Mutating a nanobody against a DNA-binding protein from Bacillota

The starting design is a nanobody (VHH) that lies mainly against strands and loops of its target, a DNA-binding protein from Bacillota. Every structure and binding outcome here is a prediction, with no measurement behind it.

Target: MNTFHVRKTGDVILLHLGKGDDMLQCLNQAITEHKIKNGAVVSMIGTLDKARYHMIQTTEEDPTNGFYTVEGPIEVAAGQGLIIDGEPHIHICMATPETSYLGHLEEGCRVLYLAEIAIEKYSDEELTRKRDKFGIATLSWK

Starting design: QVQLVESGGGLVQAGGSLRLSCAASGSTSSIDRMGWYRQAPGKQRELVAAIMYSGRINYADSVKGRFTLSRDNAKNTVYLQMNSLKPEDTAVYYCNVEGFYAYWGQGTQVTVSS

Predicted complex (target, then binder):
């Protein structure tokens, strides 16, 4: 276990996404526009007509992922994660009227009515992620 | 941003062979794995073969012994040699690069006629 001390800037960036917007693409655009190196997605809610996510498929040393598409009416009940070195790592909780879906946010989540995201911006400490021998990206100092 | 350029698909008779290639360019420093997925109409996209960050190669059970994945690290290119092709191999084949997020090529159609 390792810990990393960062500072808050006090900045919160609110995103409004409209019909047809892609959640991950818009998140990345906001990260670039607001020069966010380190931060957290502290709220993510909305509606989608299409979602894409991935899920771990194994407990073996070499991680593998399955990739899934959900179509139809979807509520985004929660989403959260860190932005490190400008790269978001977001997990998302969603539901259709029939069942729920959880996993790693991928490109292809298309907004139906609206979505809203709140980002806390942290100071520009020299944080990054470095890969171990299995390619697992671990939080690290540069 | 990672950009993927695919080639090598087409129509082939059962028992035949094809070689797919995919070159990755752009921000490649965060790549965990490279490989190929495929999608038949009405199905979810499924893994065919991937080279892990460790260098190990994972194959779907349905292609083991028939398909061989290789990598040219100098060119950031993966090749999928597909031998003993069957009609059930018919699908759109997508080059894939994974980090925190997946990047996909445009897809190339492989059609295996009986």
């Amino acid at each position: 276990m390792n810990t990393f001390h960062v500072r808050k800037t006090g900045d919160v960036i609110l995103l409004h996404l409209g019909k047809g917007d892609d959640m991950l693409q818009c998140l990345n655009q906001a990260i670039t526009e607001h020069k966010i190196k380190n931060g957290a997605v502290v709220s993510m809610i909305g509606t989608l007509d299409k979602a894409r996510y991935h899920m771990i498929q194994t407990t073996e040393e070499d991680p593998t992922n399955g990739f899934y598409t959900v179509e139809g009416p979807i509520e985004v009940a929660a989403g959260q994660g860190l932005i490190i070195d400008g790269e978001p790592h977001i997990h998302i909780c969603m539901a259709t009227p029939e069942t729920s879906y959880l996993g790693h946010l991928e490109e292809g989540c298309r907004v139906l009515y609206l979505a809203e995201i709140a980002i806390e911006k942290y100071s520009d400490e020299e944080l990054t992620r470095k890969r171990d021998k299995f390619g697992i990206a671990t939080l690290s100092w540069k | 941003q990672v950009q993927l350029v695919e080639s090598g698909g087409g129509l082939v008779q059962a028992g035949g062979s094809l070689r797919l290639s995919c070159a990755a360019s752009g921000s490649t420093s965060s790549i965990d794995r490279m490989g190929w997925y495929r999608q038949a109409p009405g199905k979810q996209r499924e893994l065919v073969a991937a080279i892990m960050y460790s260098g190990r190669i994972n194959y779907a059970d349905s292609v083991k012994g028939r398909f061989t994945l290789s990598r040219d690290n100098a060119k950031n290119t993966v090749y999928l040699q597909m031998n003993s092709l069957k009609p059930e191999d018919t699908a759109v084949y997508y080059c894939n690069v994974e980090g925190f997020y997946a990047y996909w090529g445009q897809g190339t159609q492989v059609t295996v006629s009986s």

Residues are numbered sequentially along each chain, not by an antibody scheme. The nanobody's CDR1 loop meets target Arg131, and its CDR2 reaches from there to target Asp62. CDR3 stretches across the target's Phe67, His89 and His104 to Glu106. Each round mutates the best design so far and is compared with it.

Q: In round 1, what does D32N+M52Y do?

A: Predicted affinity is essentially unchanged, so the starting design stays. In CDR1, neutral Asn32 gives up the salt bridge from Asp32 to target Arg131 and rests against Gly135. In CDR2, Met52 only grazed the target, whereas Tyr52 lies against Asp62 and hydrogen bonds to Thr64. Gains and losses may cancel.

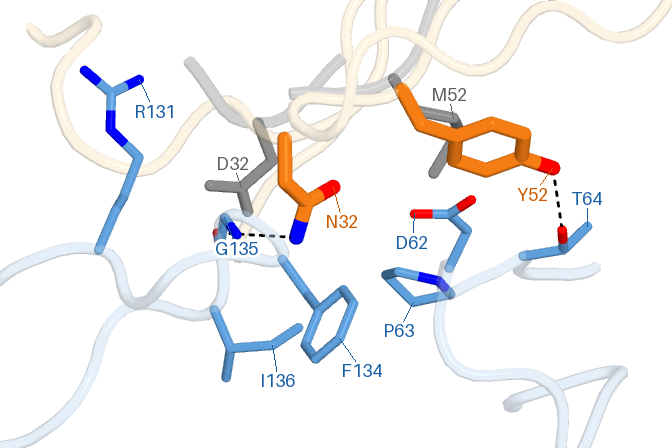
M52Y and D32N near target Asp62, Thr64 and Arg131, with old side chains gray, new ones orange and target residues blue. Only one of the repeated predictions is pictured each time, with dashes for its possible hydrogen bonds; the discussion ignores those that don't recur across predictions.

Q: How does N58R+A102E fare in round 2?

A: It is expected to reduce affinity and is dropped. Asn58 in CDR2 only brushed target Thr64, while Ala102 in CDR3 touched Phe67 and made a backbone hydrogen bond to Glu106. The mutant cannot be placed reliably, so neither new charge can be singled out.

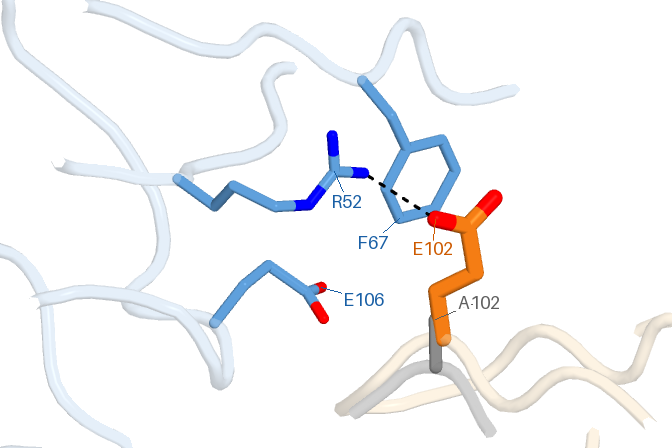
A102E with target Arg52, Phe67 and Glu106.

Q: What about N58I+A102D in round 3?

A: The modelled interaction gets weaker, and the pair is set aside. Position 58 trades a polar amide for a hydrocarbon, and position 102 brings a short acid to the spot by target Phe67. With no dependable placement, the cause stays open.

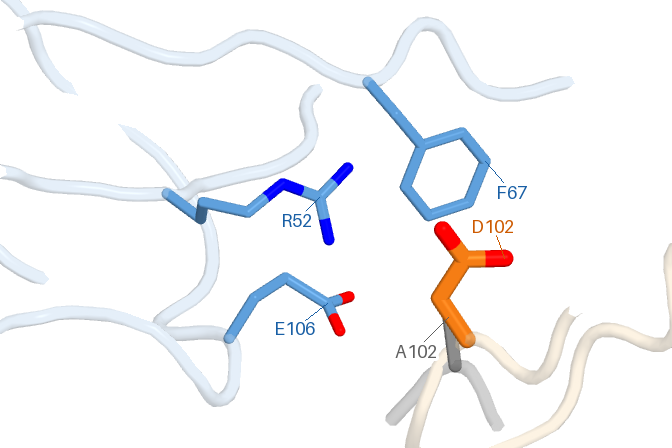
A102D beside target Arg52, Phe67 and Glu106.

Q: Round 4 tries Y53R+Y101G. What follows?

A: The design is less likely to bind, by the model, and is not kept. Tyr53 in CDR2 lay against target Arg131, Phe134 and Gly135. Tyr101 in CDR3 nestled among Leu24, Pro88, His104, Leu105 and Glu106 and hydrogen bonded to the Pro88 backbone. No clear pose emerges, but glycine would leave that space empty, and arginine might repel Arg131.

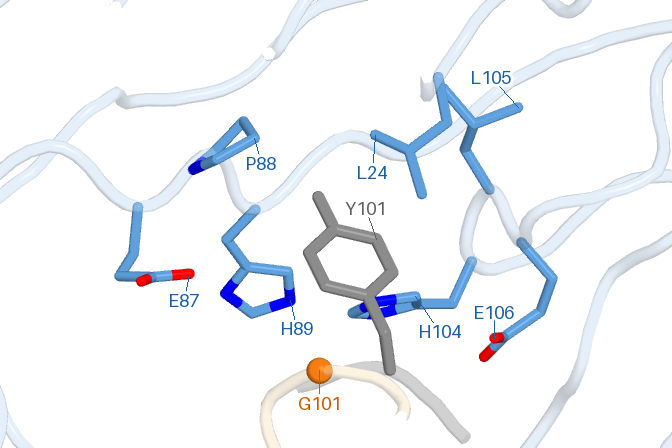
Y101G among target Leu24, Pro88, His104 and Leu105.

Q: What is the effect of R56Y+Y101R in round 5?

A: Predicted affinity decreases, so the starting design stands. Tyrosine at CDR2 position 56 cannot keep the salt bridge from Arg56 to target Asp62. At 101, a flexible cation replaces a flat ring in partly nonpolar surroundings. Either could hurt, though the pose is too uncertain to tell.

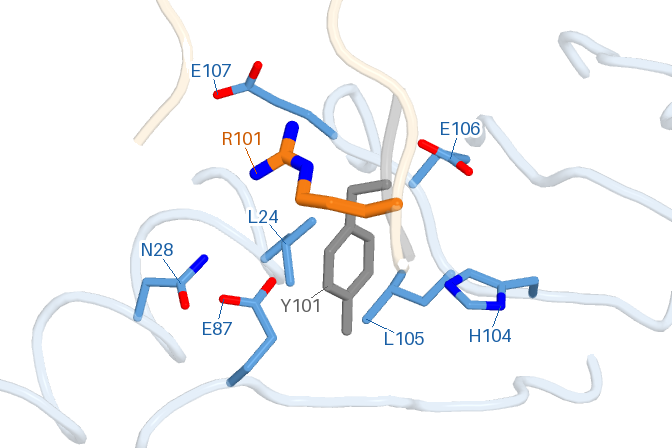
Y101R near target Leu24, His104 and Glu106.

Q: What comes of D32G+F100Y+A102I in round 6?

A: It is predicted to destabilize the complex and is discarded. Gly32 cannot pair with target Arg131, and Ile102 adds branched bulk by Phe67. Tyr100 adds a hydroxyl to the ring that sat among target Glu87, His89, His104, Arg129 and Ala137. Without a settled pose, these effects cannot be separated.

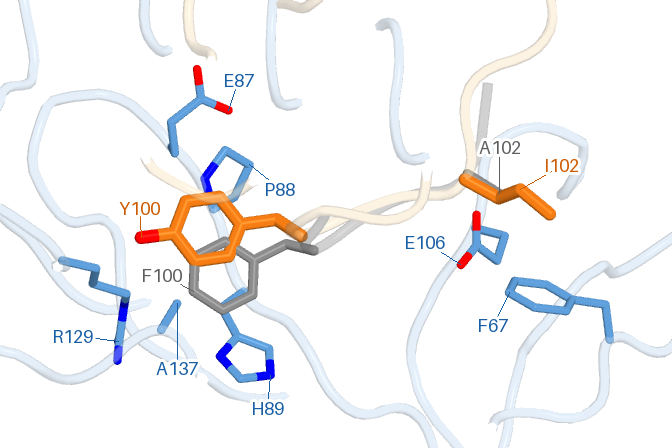
F100Y and A102I with target Phe67, His89 and Arg129.

Q: How does round 7 go with S30T+M52Y+A102E?

A: Predicted affinity increases, and this becomes the best design so far. Glu102 keeps alanine's contacts with target Phe67 and Glu106 and adds a salt bridge to Arg52. Tyr52 leans on target Asp62, while Thr30 skims Ala137 and lacks the backbone bond from Ser30 to Arg131. The nanobody's Gln1 and Ser27 gain hydrogen bonds to target Glu87, though Asp32 loses its salt bridge and Glu98 its bond to Asn65.

The new charge pair is a plausible contributor, but nothing isolates it. Since A102E also appeared in round 2, its companions evidently matter.

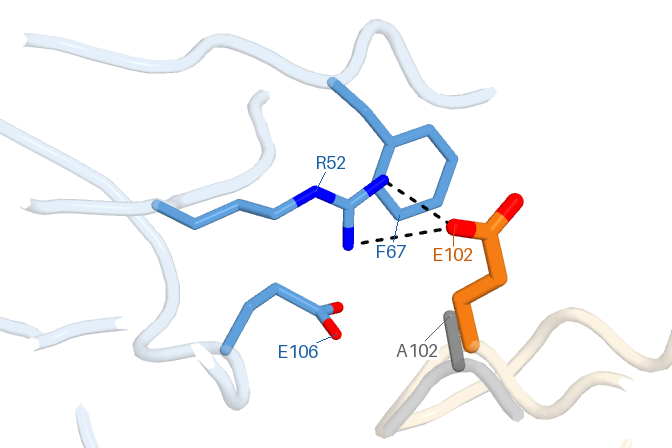
A102E alongside target Arg52, Phe67 and Glu106.

Q: What does F100L+Y101S do in round 8?

A: The modelled interaction weakens, and the round 7 design stays. Leu100 still touches target His89 and keeps the backbone hydrogen bond to His104, but no longer reaches Arg129 or Ala137. Little Ser101 only grazes Leu24 and Glu106, and the bond to Pro88 is gone. Losing the tyrosine's broad contact is the likelier cost.

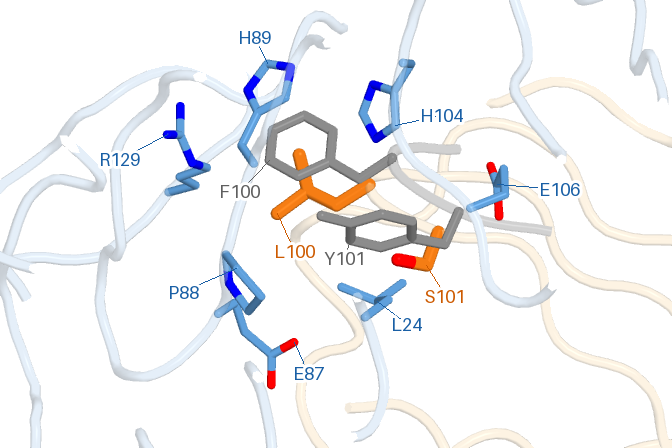
F100L and Y101S near target Leu24, Pro88, His89 and His104.

Q: And S29K+E98V in round 9?

A: It is expected to reduce affinity sharply and is rejected. Ser29 in CDR1 hydrogen bonded to the backbone of target Arg129, and Glu98 in CDR3 lay against Phe67. The model finds no trustworthy pose. Lysine may be unwelcome near target Arg129 and Arg131, and valine is shorter than glutamate and uncharged.

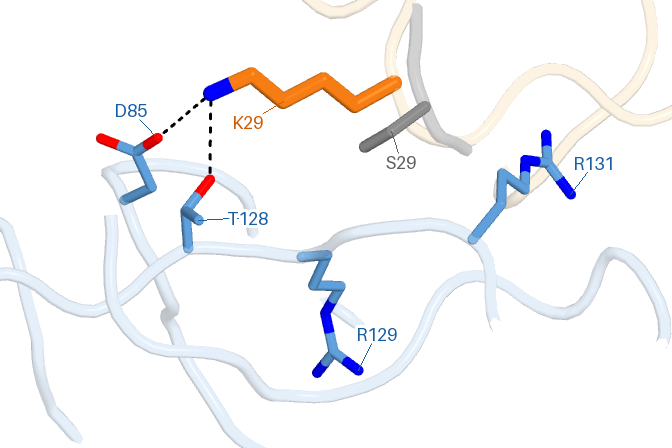
S29K near target Arg129 and Arg131.

Q: Round 10 brings T30E+Y52H+E102W. What is the result?

A: The design is much less likely to bind, by the model, and is dropped. Bulky Trp102 cannot form the salt bridge to target Arg52. His52 shrinks the ring that touched Asp62, and Glu30 puts a charge by nonpolar Ala137. These are only possible causes, since the placement is unreliable.

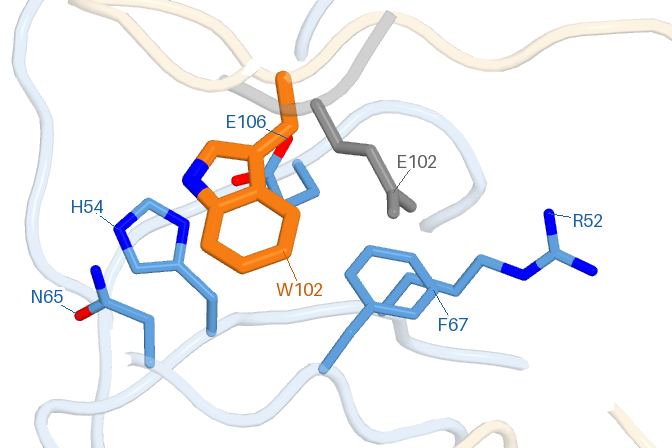
E102W with target Arg52, His54 and Phe67.

Q: How does F100T+E102D compare in round 11?

A: Predicted affinity falls, so neither mutation is kept. The nanobody shifts, and Thr100 loses the contacts with target His89 and His104. Asp102 still touches Phe67 but bonds to neither Arg52 nor Glu106. The nanobody's hydrogen bonds to Glu87 also go, although Asp32 regains Arg131. Aspartate has glutamate's charge but may lack the reach.

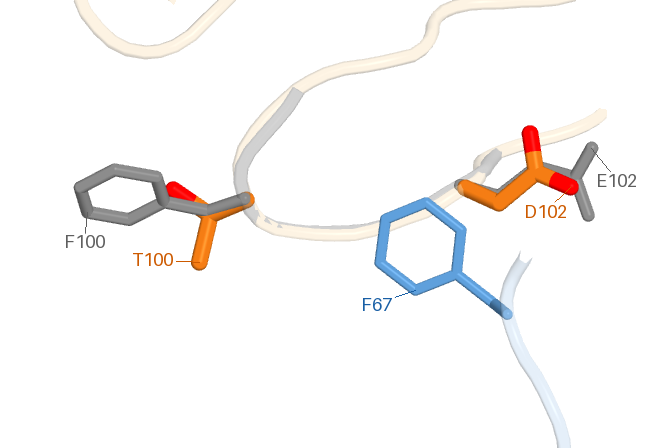
F100T and E102D near target Phe67, with the old binder laid onto the new pose.

Q: What happens with I31E+Y52Q in round 12?

A: The modelled interaction gets far weaker, and the pair is discarded. Ile31 in CDR1 bonded to target Arg131 through its backbone, and Tyr52 rested on Asp62. Glutamate might seem a natural partner for arginine, but isoleucine could be helping to shape the loop. No convincing pose is available to settle this.

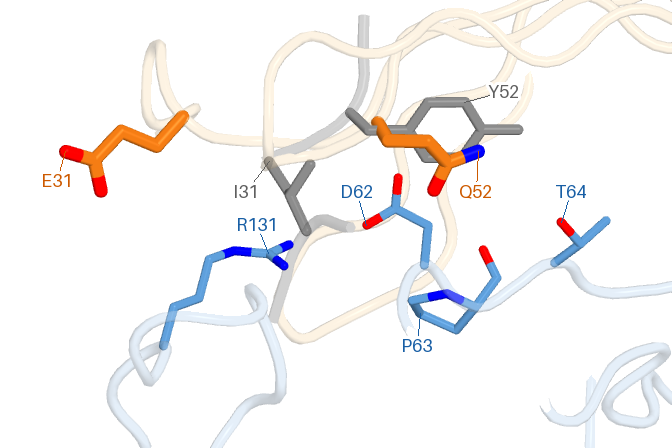
Y52Q and I31E near target Asp62 and Arg131.

Q: In round 13, what does Y53I+F100Y+Y101K change?

A: It is predicted to destabilize the complex greatly and is not kept. Ile53 removes the ring beside target Arg131, Tyr100 adds a polar tip near His89, and Lys101 replaces the ring by Leu24 and Pro88. The pose is uncertain, but the outcome fits the earlier losses when Tyr101 was replaced.

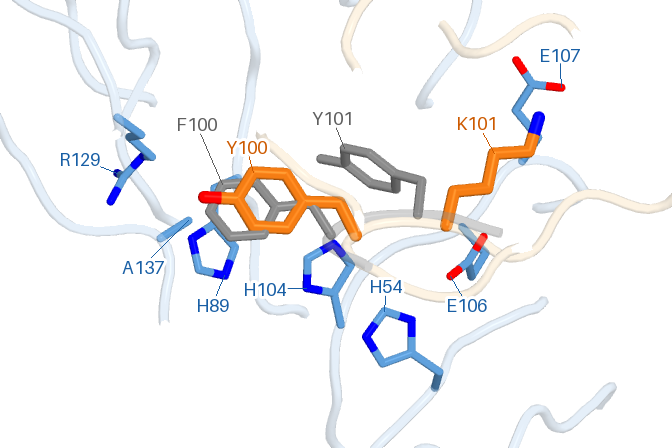
F100Y and Y101K with target His89, His104 and Glu106.

Q: What does round 14 show for I57T+N58E?

A: The pair is expected to enhance affinity and is carried forward. Neither CDR2 position touches the target steadily, before or after, so direct contacts do not explain it. Neighboring Arg56 gains hydrogen bonds to the backbone of target Asp62 and Pro63, perhaps because the loop settles differently. Meanwhile, the nanobody's Tyr52 leaves target Asp62, and its Asp32 ends up near that like charge.

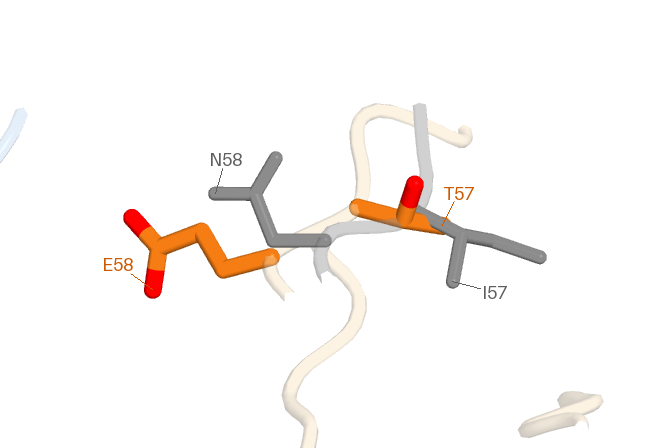
I57T and N58E, with no target residue close enough to be drawn.

Q: How does E98R+G99S do in round 15?

A: Predicted affinity drops steeply, so the round 14 design stays. In CDR3, Arg98 touches target Phe67 as glutamate did, and Ser99 loses glycine's faint contact with His54 and Asn65. Such small contact changes hardly explain the loss. Charge reversal or reduced loop flexibility might.

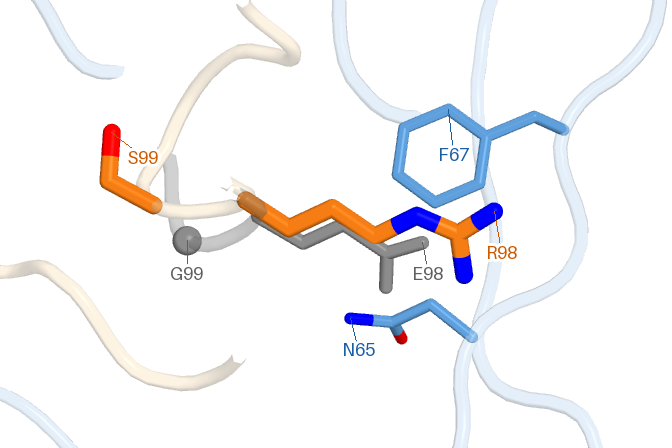
E98R and G99S beside target Asn65 and Phe67.

Q: Round 16 tests S27L+D32G+Y101F. What is the outcome?

A: By the model, binding becomes far less likely, and the mutations are dropped. Leu27 in CDR1 lacks the hydroxyl that could bond to target Glu87. Phe101 keeps a ring but lacks the hydroxyl that probably held the Pro88 backbone, and Gly32 may loosen CDR1. The mutant has no reliable pose, so the cause remains uncertain.

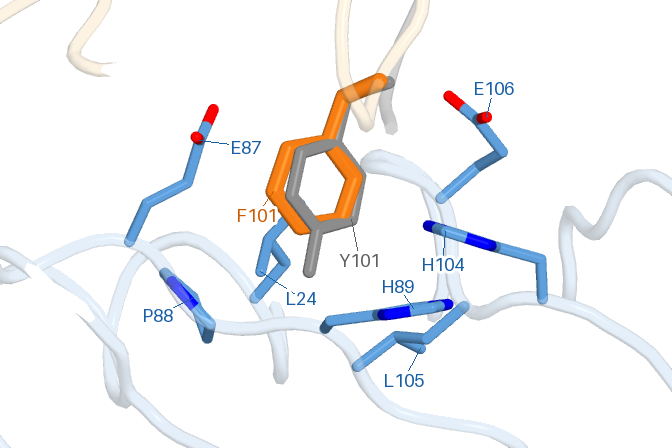
Y101F among target Leu24, Pro88 and His104.

Q: What follows from T28F+E98T in round 17?

A: The modelled interaction becomes much weaker, and the pair is rejected. Thr28 made a backbone hydrogen bond to target Arg131, but Phe28 makes no lasting contact. The nanobody's Gln1 and Ser27 also let go of target Glu87, suggesting a disturbed CDR1. Thr98 still touches Phe67, yet may contribute, since every mutant lacking Glu98 has fared poorly.

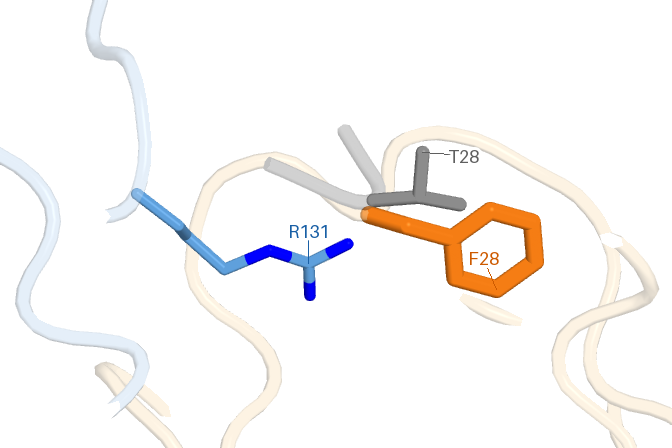
T28F next to target Arg131.

Q: What does D32N+F100L do in round 18?

A: It is predicted to stabilize the complex and is kept. Asn32 stays against target Gly135 and removes the like charge near Asp62. Leu100 covers less of the target than phenylalanine but retains His89 and the backbone bond to His104. The nanobody's Ser29 replaces Thr28 in bonding to target Arg131. Relief of repulsion may explain the gain, though neither mutation is tested alone. Leucine's acceptance here points to Y101S as the trouble in round 8.

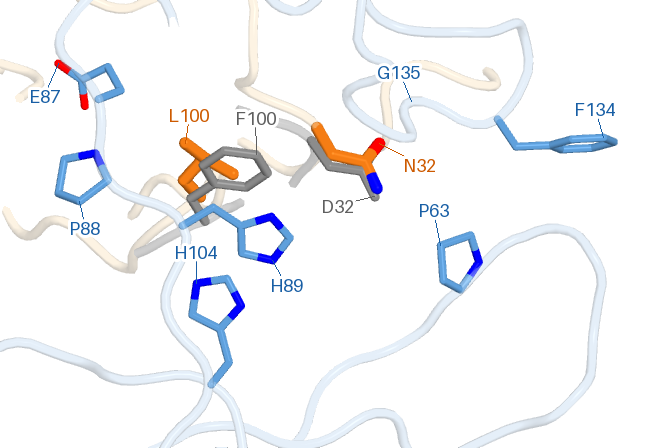
F100L and D32N near target Pro63, His89, His104 and Gly135.

The round 18 design is the best overall, carrying S30T+D32N+M52Y+I57T+N58E+F100L+A102E. Its predicted affinity is far higher than the starting design's, although the modelled interface is only moderately certain.

Final design: QVQLVESGGGLVQAGGSLRLSCAASGSTSTINRMGWYRQAPGKQRELVAAIYYSGRTEYADSVKGRFTLSRDNAKNTVYLQMNSLKPEDTAVYYCNVEGLYEYWGQGTQVTVSS

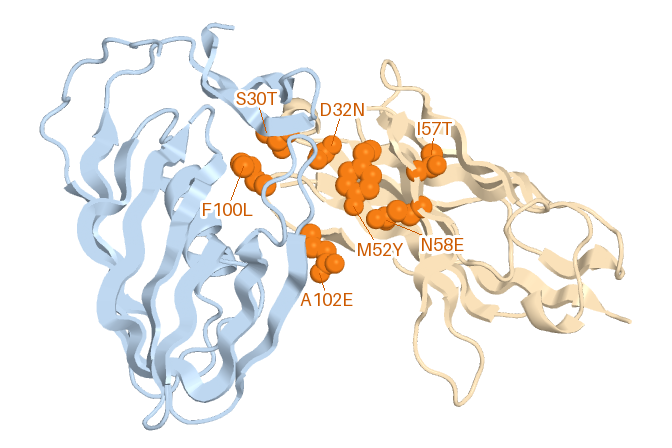
The whole final complex, with the target pale blue, the binder pale orange and side chains that differ from the start as orange spheres.

Because mutations always came in groups, advice on single positions is inference. In CDR3, the predictions favor tyrosine at 101, filling the space by target Leu24 and bonding to the Pro88 backbone. They favor leucine or phenylalanine at 100, against His89, and glutamate at 102, long enough to reach target Arg52. Glu98 stays against Phe67.

In CDR1, they favor small polar residues at 27 to 30, with side-chain or backbone hydrogen bonds to target Glu87, Arg129 and Arg131, and neutral asparagine at 32. In CDR2, they favor Tyr53 against target Arg131 and Arg56 paired with Asp62, followed by Thr57 and Glu58, which seem to act indirectly.

The changes to avoid, on these predictions, are replacing Tyr101 or Glu98, putting threonine or tyrosine at 100, using aspartate or bulky nonpolar residues at 102, and adding large or charged side chains at 27 to 31.